Side-chain swaps in a nanobody against HPV17 E6

The target is protein E6 from human papillomavirus 17.

Target sequence: MDRPKPQTVRELADTLCIPLVDILLPCRFCNRFLAYIELVAFDLKGLQLIWTEEDFVFACCSSCAYATAQYEFSKFYEQSVSGRELEEIEHKPIGEIPIRCKFCLKKLDLLEKLDTCYRHQQFHKVRRNWKGLCRHCGSIG

Starting nanobody, numbered sequentially along its chain: QLQLVESGGGLVQAGGSMRLSCAASRNIGLYNMGWHRQAPGKQRELVAKITILRTDYADSVKGRFTISRDNTKNTVYLQMNSLKVEDTAVYYCAALIWRDLAEYWGQGTQVTVSS

Co-folded model of the target and the binder:
Amino acid sequence: MDRPKPQTVRELADTLCIPLVDILLPCRFCNRFLAYIELVAFDLKGLQLIWTEEDFVFACCSSCAYATAQYEFSKFYEQSVSGRELEEIEHKPIGEIPIRCKFCLKKLDLLEKLDTCYRHQQFHKVRRNWKGLCRHCGSIG
Amino acid sequence: QLQLVESGGGLVQAGGSMRLSCAASRNIGLYNMGWHRQAPGKQRELVAKITILRTDYADSVKGRFTISRDNTKNTVYLQMNSLKVEDTAVYYCAALIWRDLAEYWGQGTQVTVSS
């Protein structure tokens, strides 16, 4: 029976019928296996598993996600806009616009998007994607 | 290092059934696992493969052989039904890991199908 490709570590663990602590999932970029807390963080960030044509599967470890975010921002930054401007550009309410943290790649929830607007902070266009600041990276300063 | 140990081979009459097991020394759920066989004087050939998403079989065994796995036991199985003399071979369990193209192989188990 065909199953859809798991996209989260929890879905993968369910498919394999093994506990999350036993998952030996390598990072696509550095080839290290993710520690348990990195597996939990991967899913909390809303990141998606990476599949090859041969049905191998990878995640992204925390340090590589951070490094990738910094590289992407430095090389492909285009513009910064307010939340109002962002809604005008995308023709959608901000809650429907996918936005990820510029430091850790976490997918922002609605409250994080609204808080960015409340604090008069901007969203950044990087390649084809919008970036903002998650509550964790924002609280570190 | 991943270690693979095959078991379950032996002598069987044509038309009979046999189940091979491959015990792994650690979790294999994320590996592509396969059974290969090598008959005397022939090249080793893939018989069956199992990934996270699917199974694949050589045309010569489709409908007769079934690959499966139990990740709680770190074990891969090959159920062989309707055996033919042509299935006589040494059967090897293999694990393929990504990118490094490293393959891990067991020592093999002899399957002999008598008429």

Every structure and binding outcome here is a computed prediction, and none comes from an experiment.

1. What happens when Leu96Glu puts an acid in place of a hydrophobic side chain in the binder's CDR3? Result: The swap is predicted to be tolerated, with no real change, so the starting design remains the reference, the best design so far. Glutamate rests against target Phe56 as leucine does, which suggests that its short hydrocarbon stem can stand in for leucine there.

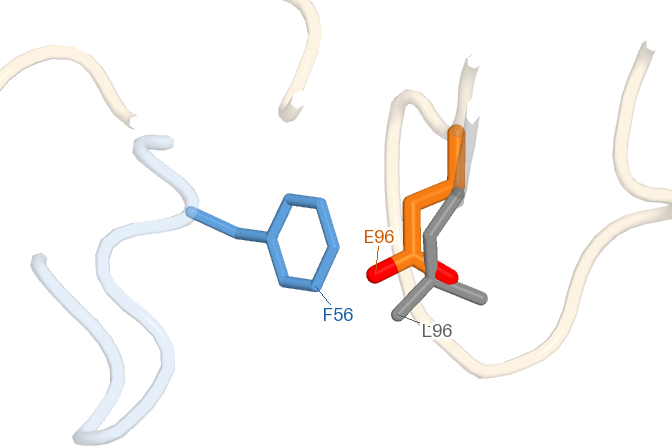
Leu96Glu beside target Phe56, with the old side chain in gray, the new one in orange and the target in blue. In every panel, a dashed line is a polar contact in that particular model; only those that persist from model to model count as bonds in the text.

2. How does Trp98Val, which trades a large CDR3 ring for a small branched side chain, compare? Result: It is computed to be unfavorable, and the reference stands. Valine still meets target Phe56 and Phe58, as tryptophan does, so the contacts alone do not explain the loss. Its shape may fit these aromatic rings less well.

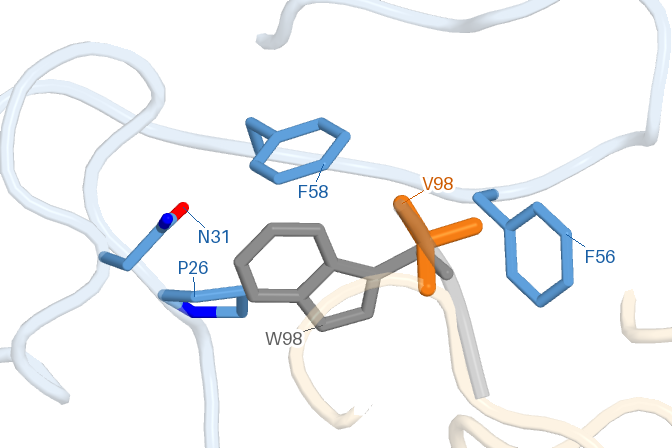
Trp98Val with target Pro26, Asn31, Phe56 and Phe58.

3. In CDR1, what comes of replacing an amide with a hydrocarbon of similar size through Asn32Leu? Result: This candidate is predicted to be damaging and is set aside. Both side chains lie against target Phe56, but only asparagine hydrogen-bonds to the backbone of target Glu54. Losing that bond is the likely cost, and a new salt bridge from binder Arg99 to the same glutamate does not make up the difference.

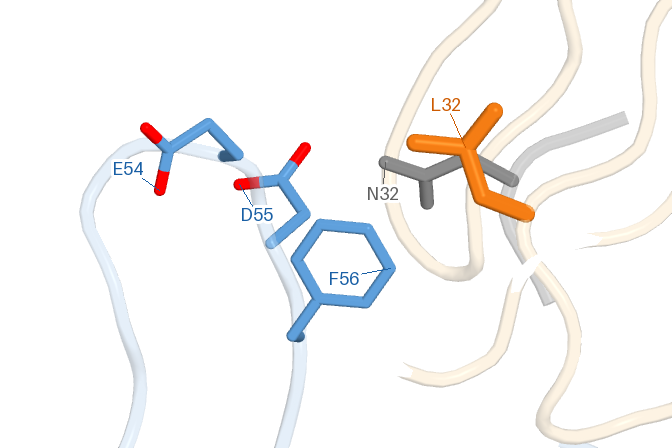
Asn32Leu with target Glu54, Asp55 and Phe56.

4. What about the opposite exchange nearby in CDR1, Leu30Asn? Result: The swap is computed to be unfavorable, so leucine stays. It sits among target Leu12, Leu16 and Leu24, whereas asparagine gives up that packing for a hydrogen bond to the Leu24 backbone. On such a greasy patch, a polar bond appears to be poor compensation for lost hydrophobic contact.

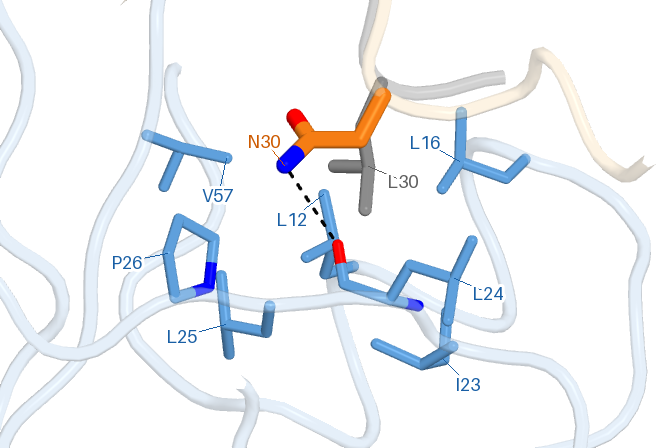
Leu30Asn among target residues including Leu12, Leu16 and Leu24.

5. How does a flexible, sulfur-containing side chain fare in CDR3 with Trp98Met? Result: It is predicted to be tolerated but brings no gain, and the reference is unchanged. Methionine keeps the contacts with target Phe56 and Phe58 and also reaches target Pro26. An aromatic ring therefore seems unnecessary for covering this surface.

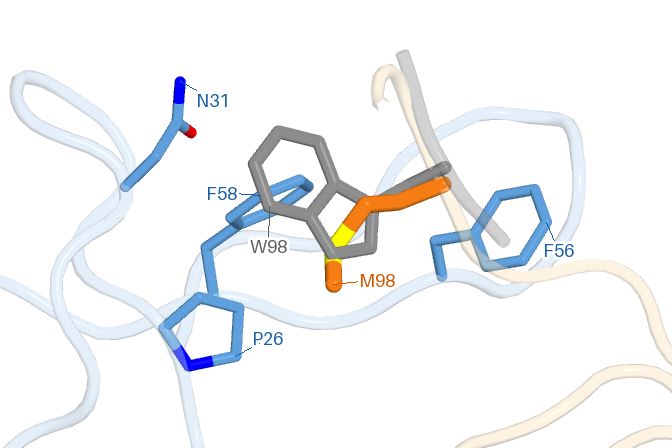
Trp98Met with target Pro26, Asn31, Phe56 and Phe58.

6. What does methionine do in CDR2, as Ile52Met? Result: The swap is predicted to be severely damaging and is dropped. Isoleucine nestles against target Leu12, Leu16 and Trp51. With methionine the binder cannot be placed reliably, so there are no new contacts to interpret. The site may need a compact, branched shape, though that is only a guess.

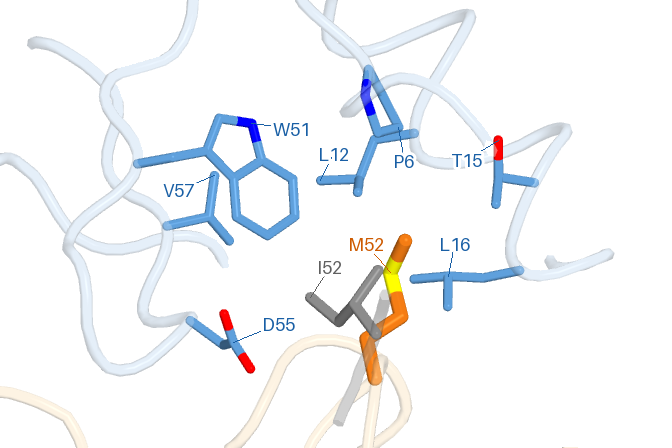
Ile52Met with target residues including Leu12, Leu16 and Trp51.

7. Suppose Asn32Trp brings a bulky aromatic ring into CDR1: what follows? Result: The candidate is computed to be unfavorable, and asparagine is retained. Tryptophan touches target Phe56 but lacks the hydrogen bond to the backbone of target Glu54. Leucine loses the same bond and also falls behind, which strengthens the inference that this position needs more than packing.

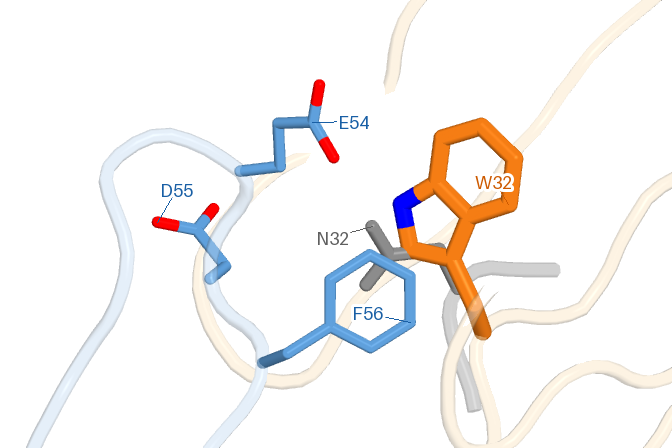
Asn32Trp with target Glu54, Asp55 and Phe56.

8. What is the effect of a positive charge in CDR3, introduced by Leu96Arg? Result: This swap is predicted to be advantageous, and the candidate becomes the reference. Arginine preserves leucine's contact with target Phe56 and adds a salt bridge to target Glu54, although binder Leu30 loses touch with target Leu12. Since glutamate also reaches Phe56 without any benefit, the complementary charge probably accounts for the gain.

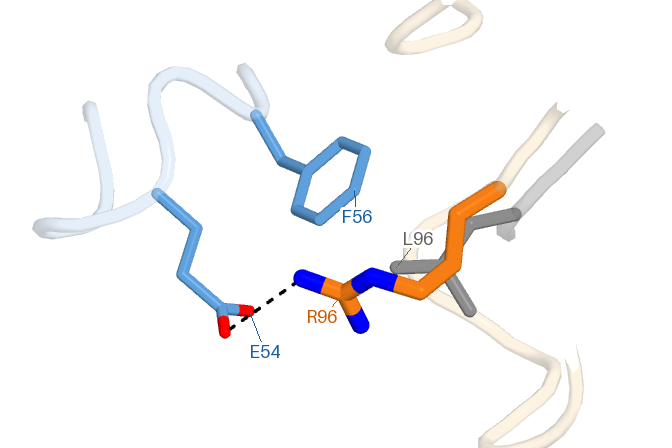
Leu96Arg with target Glu54 and Phe56.

9. Does the methyl group that Gly29Ala adds to CDR1 make a difference? Result: It is computed to be favorable and joins Arg96 in a new reference. Glycine only grazes target Leu16 and Ile18, while alanine settles against Leu16. Binder Asn27 also gains a hydrogen bond to the backbone of target Asp22. The methyl may fill a small gap, and it may also steady the loop, since alanine is less flexible than glycine.

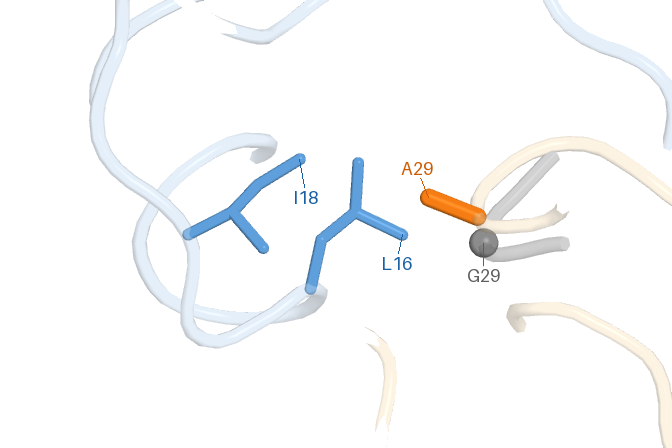
Gly29Ala with target Leu16 and Ile18.

10. How does CDR3 respond to Trp98Pro, which constrains its backbone? Result: Proline is predicted to be tolerated, about level with the reference, and is not carried forward. In the current reference, tryptophan touches target Pro26, Asn31, Phe56 and Phe58; proline keeps only the phenylalanines. Binder Arg96 loses its salt bridge and packing, while binder Arg99 gains a hydrogen bond to the backbone of target Asn31 and CDR1 packs more widely. These shifts may offset one another.

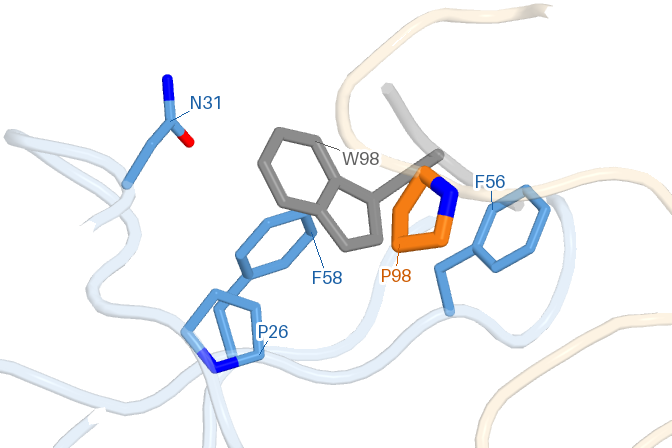
Trp98Pro with target Pro26, Asn31, Phe56 and Phe58.

11. What if Ile52Thr keeps the branching at this CDR2 position but makes it smaller and more polar? Result: The change is computed to be unfavorable, leaving the reference in place. Threonine holds on to target Trp51 but loses target Leu12 and Leu16. Taken with the methionine candidate, this suggests that neither branching nor hydrophobicity is enough alone, and isoleucine supplies both.

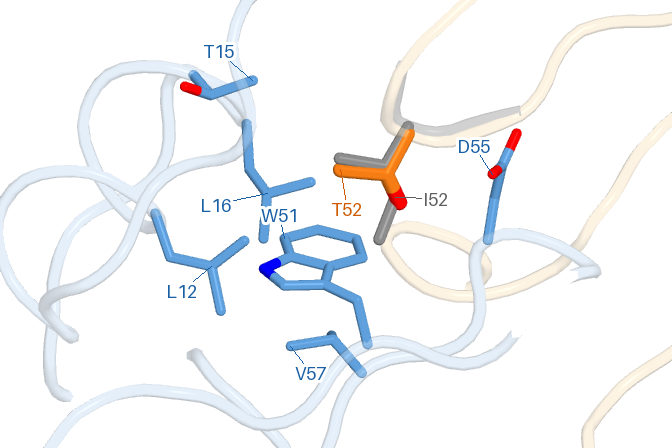
Ile52Thr with target residues including Leu12, Leu16 and Trp51.

12. Where does trimming a CDR1 side chain with Leu30Ala lead? Result: The swap is predicted to be damaging and is not kept. Leucine in this reference lies against target Leu16 and Leu25, whereas alanine merely brushes target Leu24 and Phe56. Alanine and asparagine both surrender the packing, so the position seems to need nonpolar bulk that can reach the target's leucines.

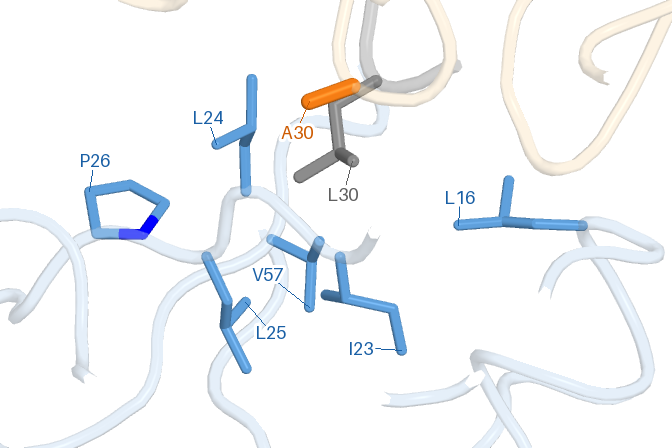
Leu30Ala with target residues including Leu16, Leu24 and Leu25.

13. How does a different aromatic ring in CDR3, Trp98Tyr, perform? Result: It is computed to be neutral, and the reference keeps tryptophan. Tyrosine stays on target Phe56 and Phe58, exchanging contacts with target Pro26 and Asn31 for packing against target Thr52 and a hydrogen bond to target Arg28. The new bond brings no net predicted benefit, perhaps because it only replaces what is lost.

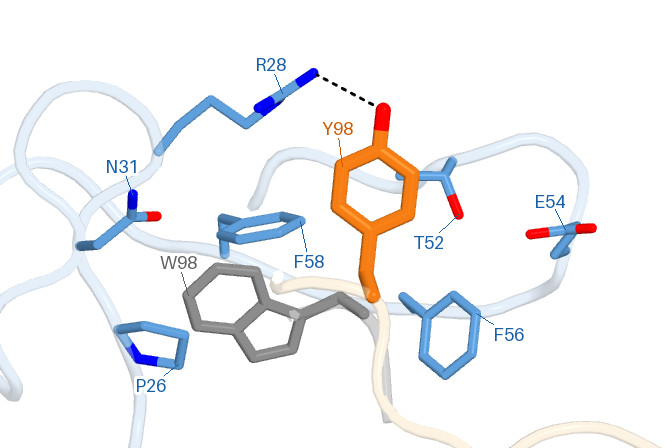
Trp98Tyr with target residues including Arg28, Thr52, Phe56 and Phe58.

14. What happens when Leu53Gln places an amide in CDR2? Result: This candidate is computed to be strongly unfavorable and is discarded. Like leucine, glutamine contacts target Lys5, Trp51 and Asp55. Its backbone still hydrogen-bonds to target Arg3, though no longer backbone to backbone, and binder Arg54 loses contact with target Asp2. These modest shifts do not fully explain so large a drop; the cost of partly burying a polar amide beside Trp51 may contribute.

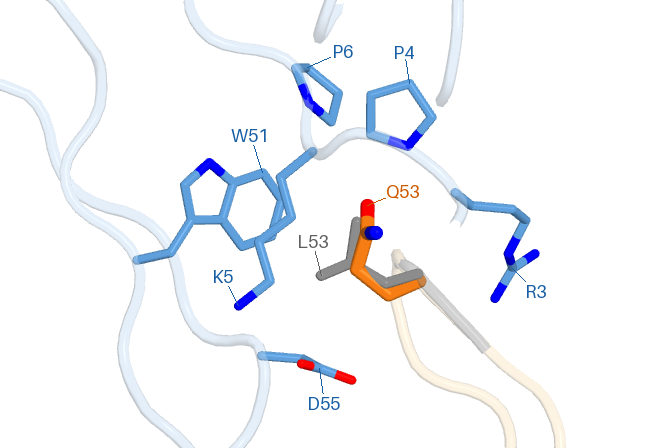
Leu53Gln with target residues including Arg3, Lys5, Trp51 and Asp55.

15. What does Arg99Phe, a charge exchanged for a ring in CDR3, change? Result: The swap is predicted to be tolerated, with too little effect to replace the reference. Arginine only skims target Asn31 and Phe33, and phenylalanine finds no lasting contact. A hydrophobic group presumably adds little unless it has a surface to lie on.

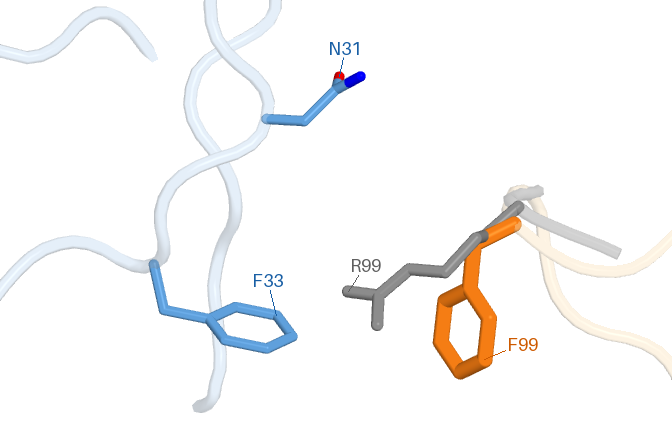
Arg99Phe with target Asn31 and Phe33.

16. In CDR2, how does one basic side chain compare with another in Arg54Lys? Result: Lysine is predicted to be tolerated without improving on the reference, so arginine stays. Contact with target Asp2 survives, but the salt bridge to target Asp55 disappears. Binder Thr55 meanwhile gains packing and a backbone-to-backbone hydrogen bond with target Met1. Either these compensate, or the bridge contributes little.

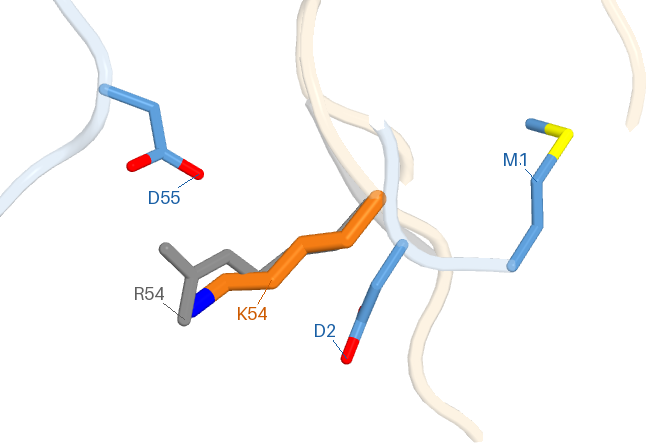
Arg54Lys with target Met1, Asp2 and Asp55.

17. What comes of Ile97Asp, which turns a hydrophobic CDR3 residue into a small acid? Result: It is predicted to be slightly advantageous, and the candidate becomes the reference. Both side chains make only glancing contact with target Phe56, so direct contacts do not explain the gain. Binder Asn27 now rests against target Leu24, but that also occurs in candidates that do not improve.

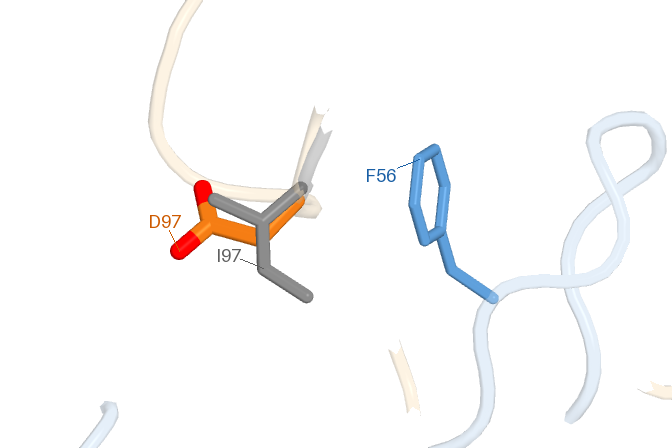
Ile97Asp with target Phe56.

The best design overall carries Gly29Ala+Leu96Arg+Ile97Asp. It is computed to be far more favorable than the starting nanobody, and its interface is predicted with confidence.

Final sequence: QLQLVESGGGLVQAGGSMRLSCAASRNIALYNMGWHRQAPGKQRELVAKITILRTDYADSVKGRFTISRDNTKNTVYLQMNSLKVEDTAVYYCAARDWRDLAEYWGQGTQVTVSS

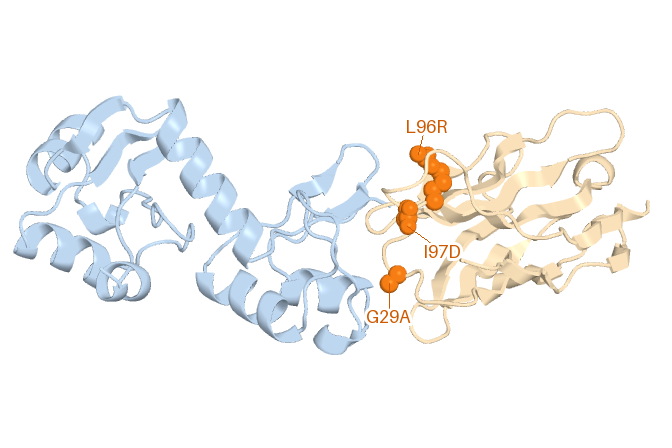
The whole final complex, with the target in pale blue, the binder in pale orange and the side chains that differ from the start as orange spheres.

What, then, does this target want from a binder? The predictions favor well-fitted hydrophobic side chains against its leucine-rich surface and Trp51. In CDR1, that means alanine at position 29 against target Leu16, and leucine at 30, which ends up against target Leu25 and Val57. In CDR2, it means isoleucine at 52 and leucine at 53, both against target Trp51. The largest predicted losses come at these two CDR2 positions.

Around target Glu54 and Phe56, the predictions favor side chains that combine packing with a polar bond. Binder Asn32 bonds to the glutamate's backbone and binder Arg96 pairs with its charge, while both lie against the phenylalanine. The final model also has hydrogen bonds from binder Asn27 and Asn71 to the target backbone at Asp22 and Leu16, respectively, and from binder Thr51 to target Asp55, though no swap tests them.

There is more freedom at binder position 98, where tryptophan, methionine, proline and tyrosine serve about equally against target Phe56 and Phe58. Lysine is acceptable at binder position 54, as is phenylalanine at 99, and aspartate is slightly preferred to isoleucine at 97. Within the binder, the predictions argue against valine at 98, hydrophobic replacements for Asn32, a small or polar residue at 30, methionine or threonine at 52, and glutamine at 53.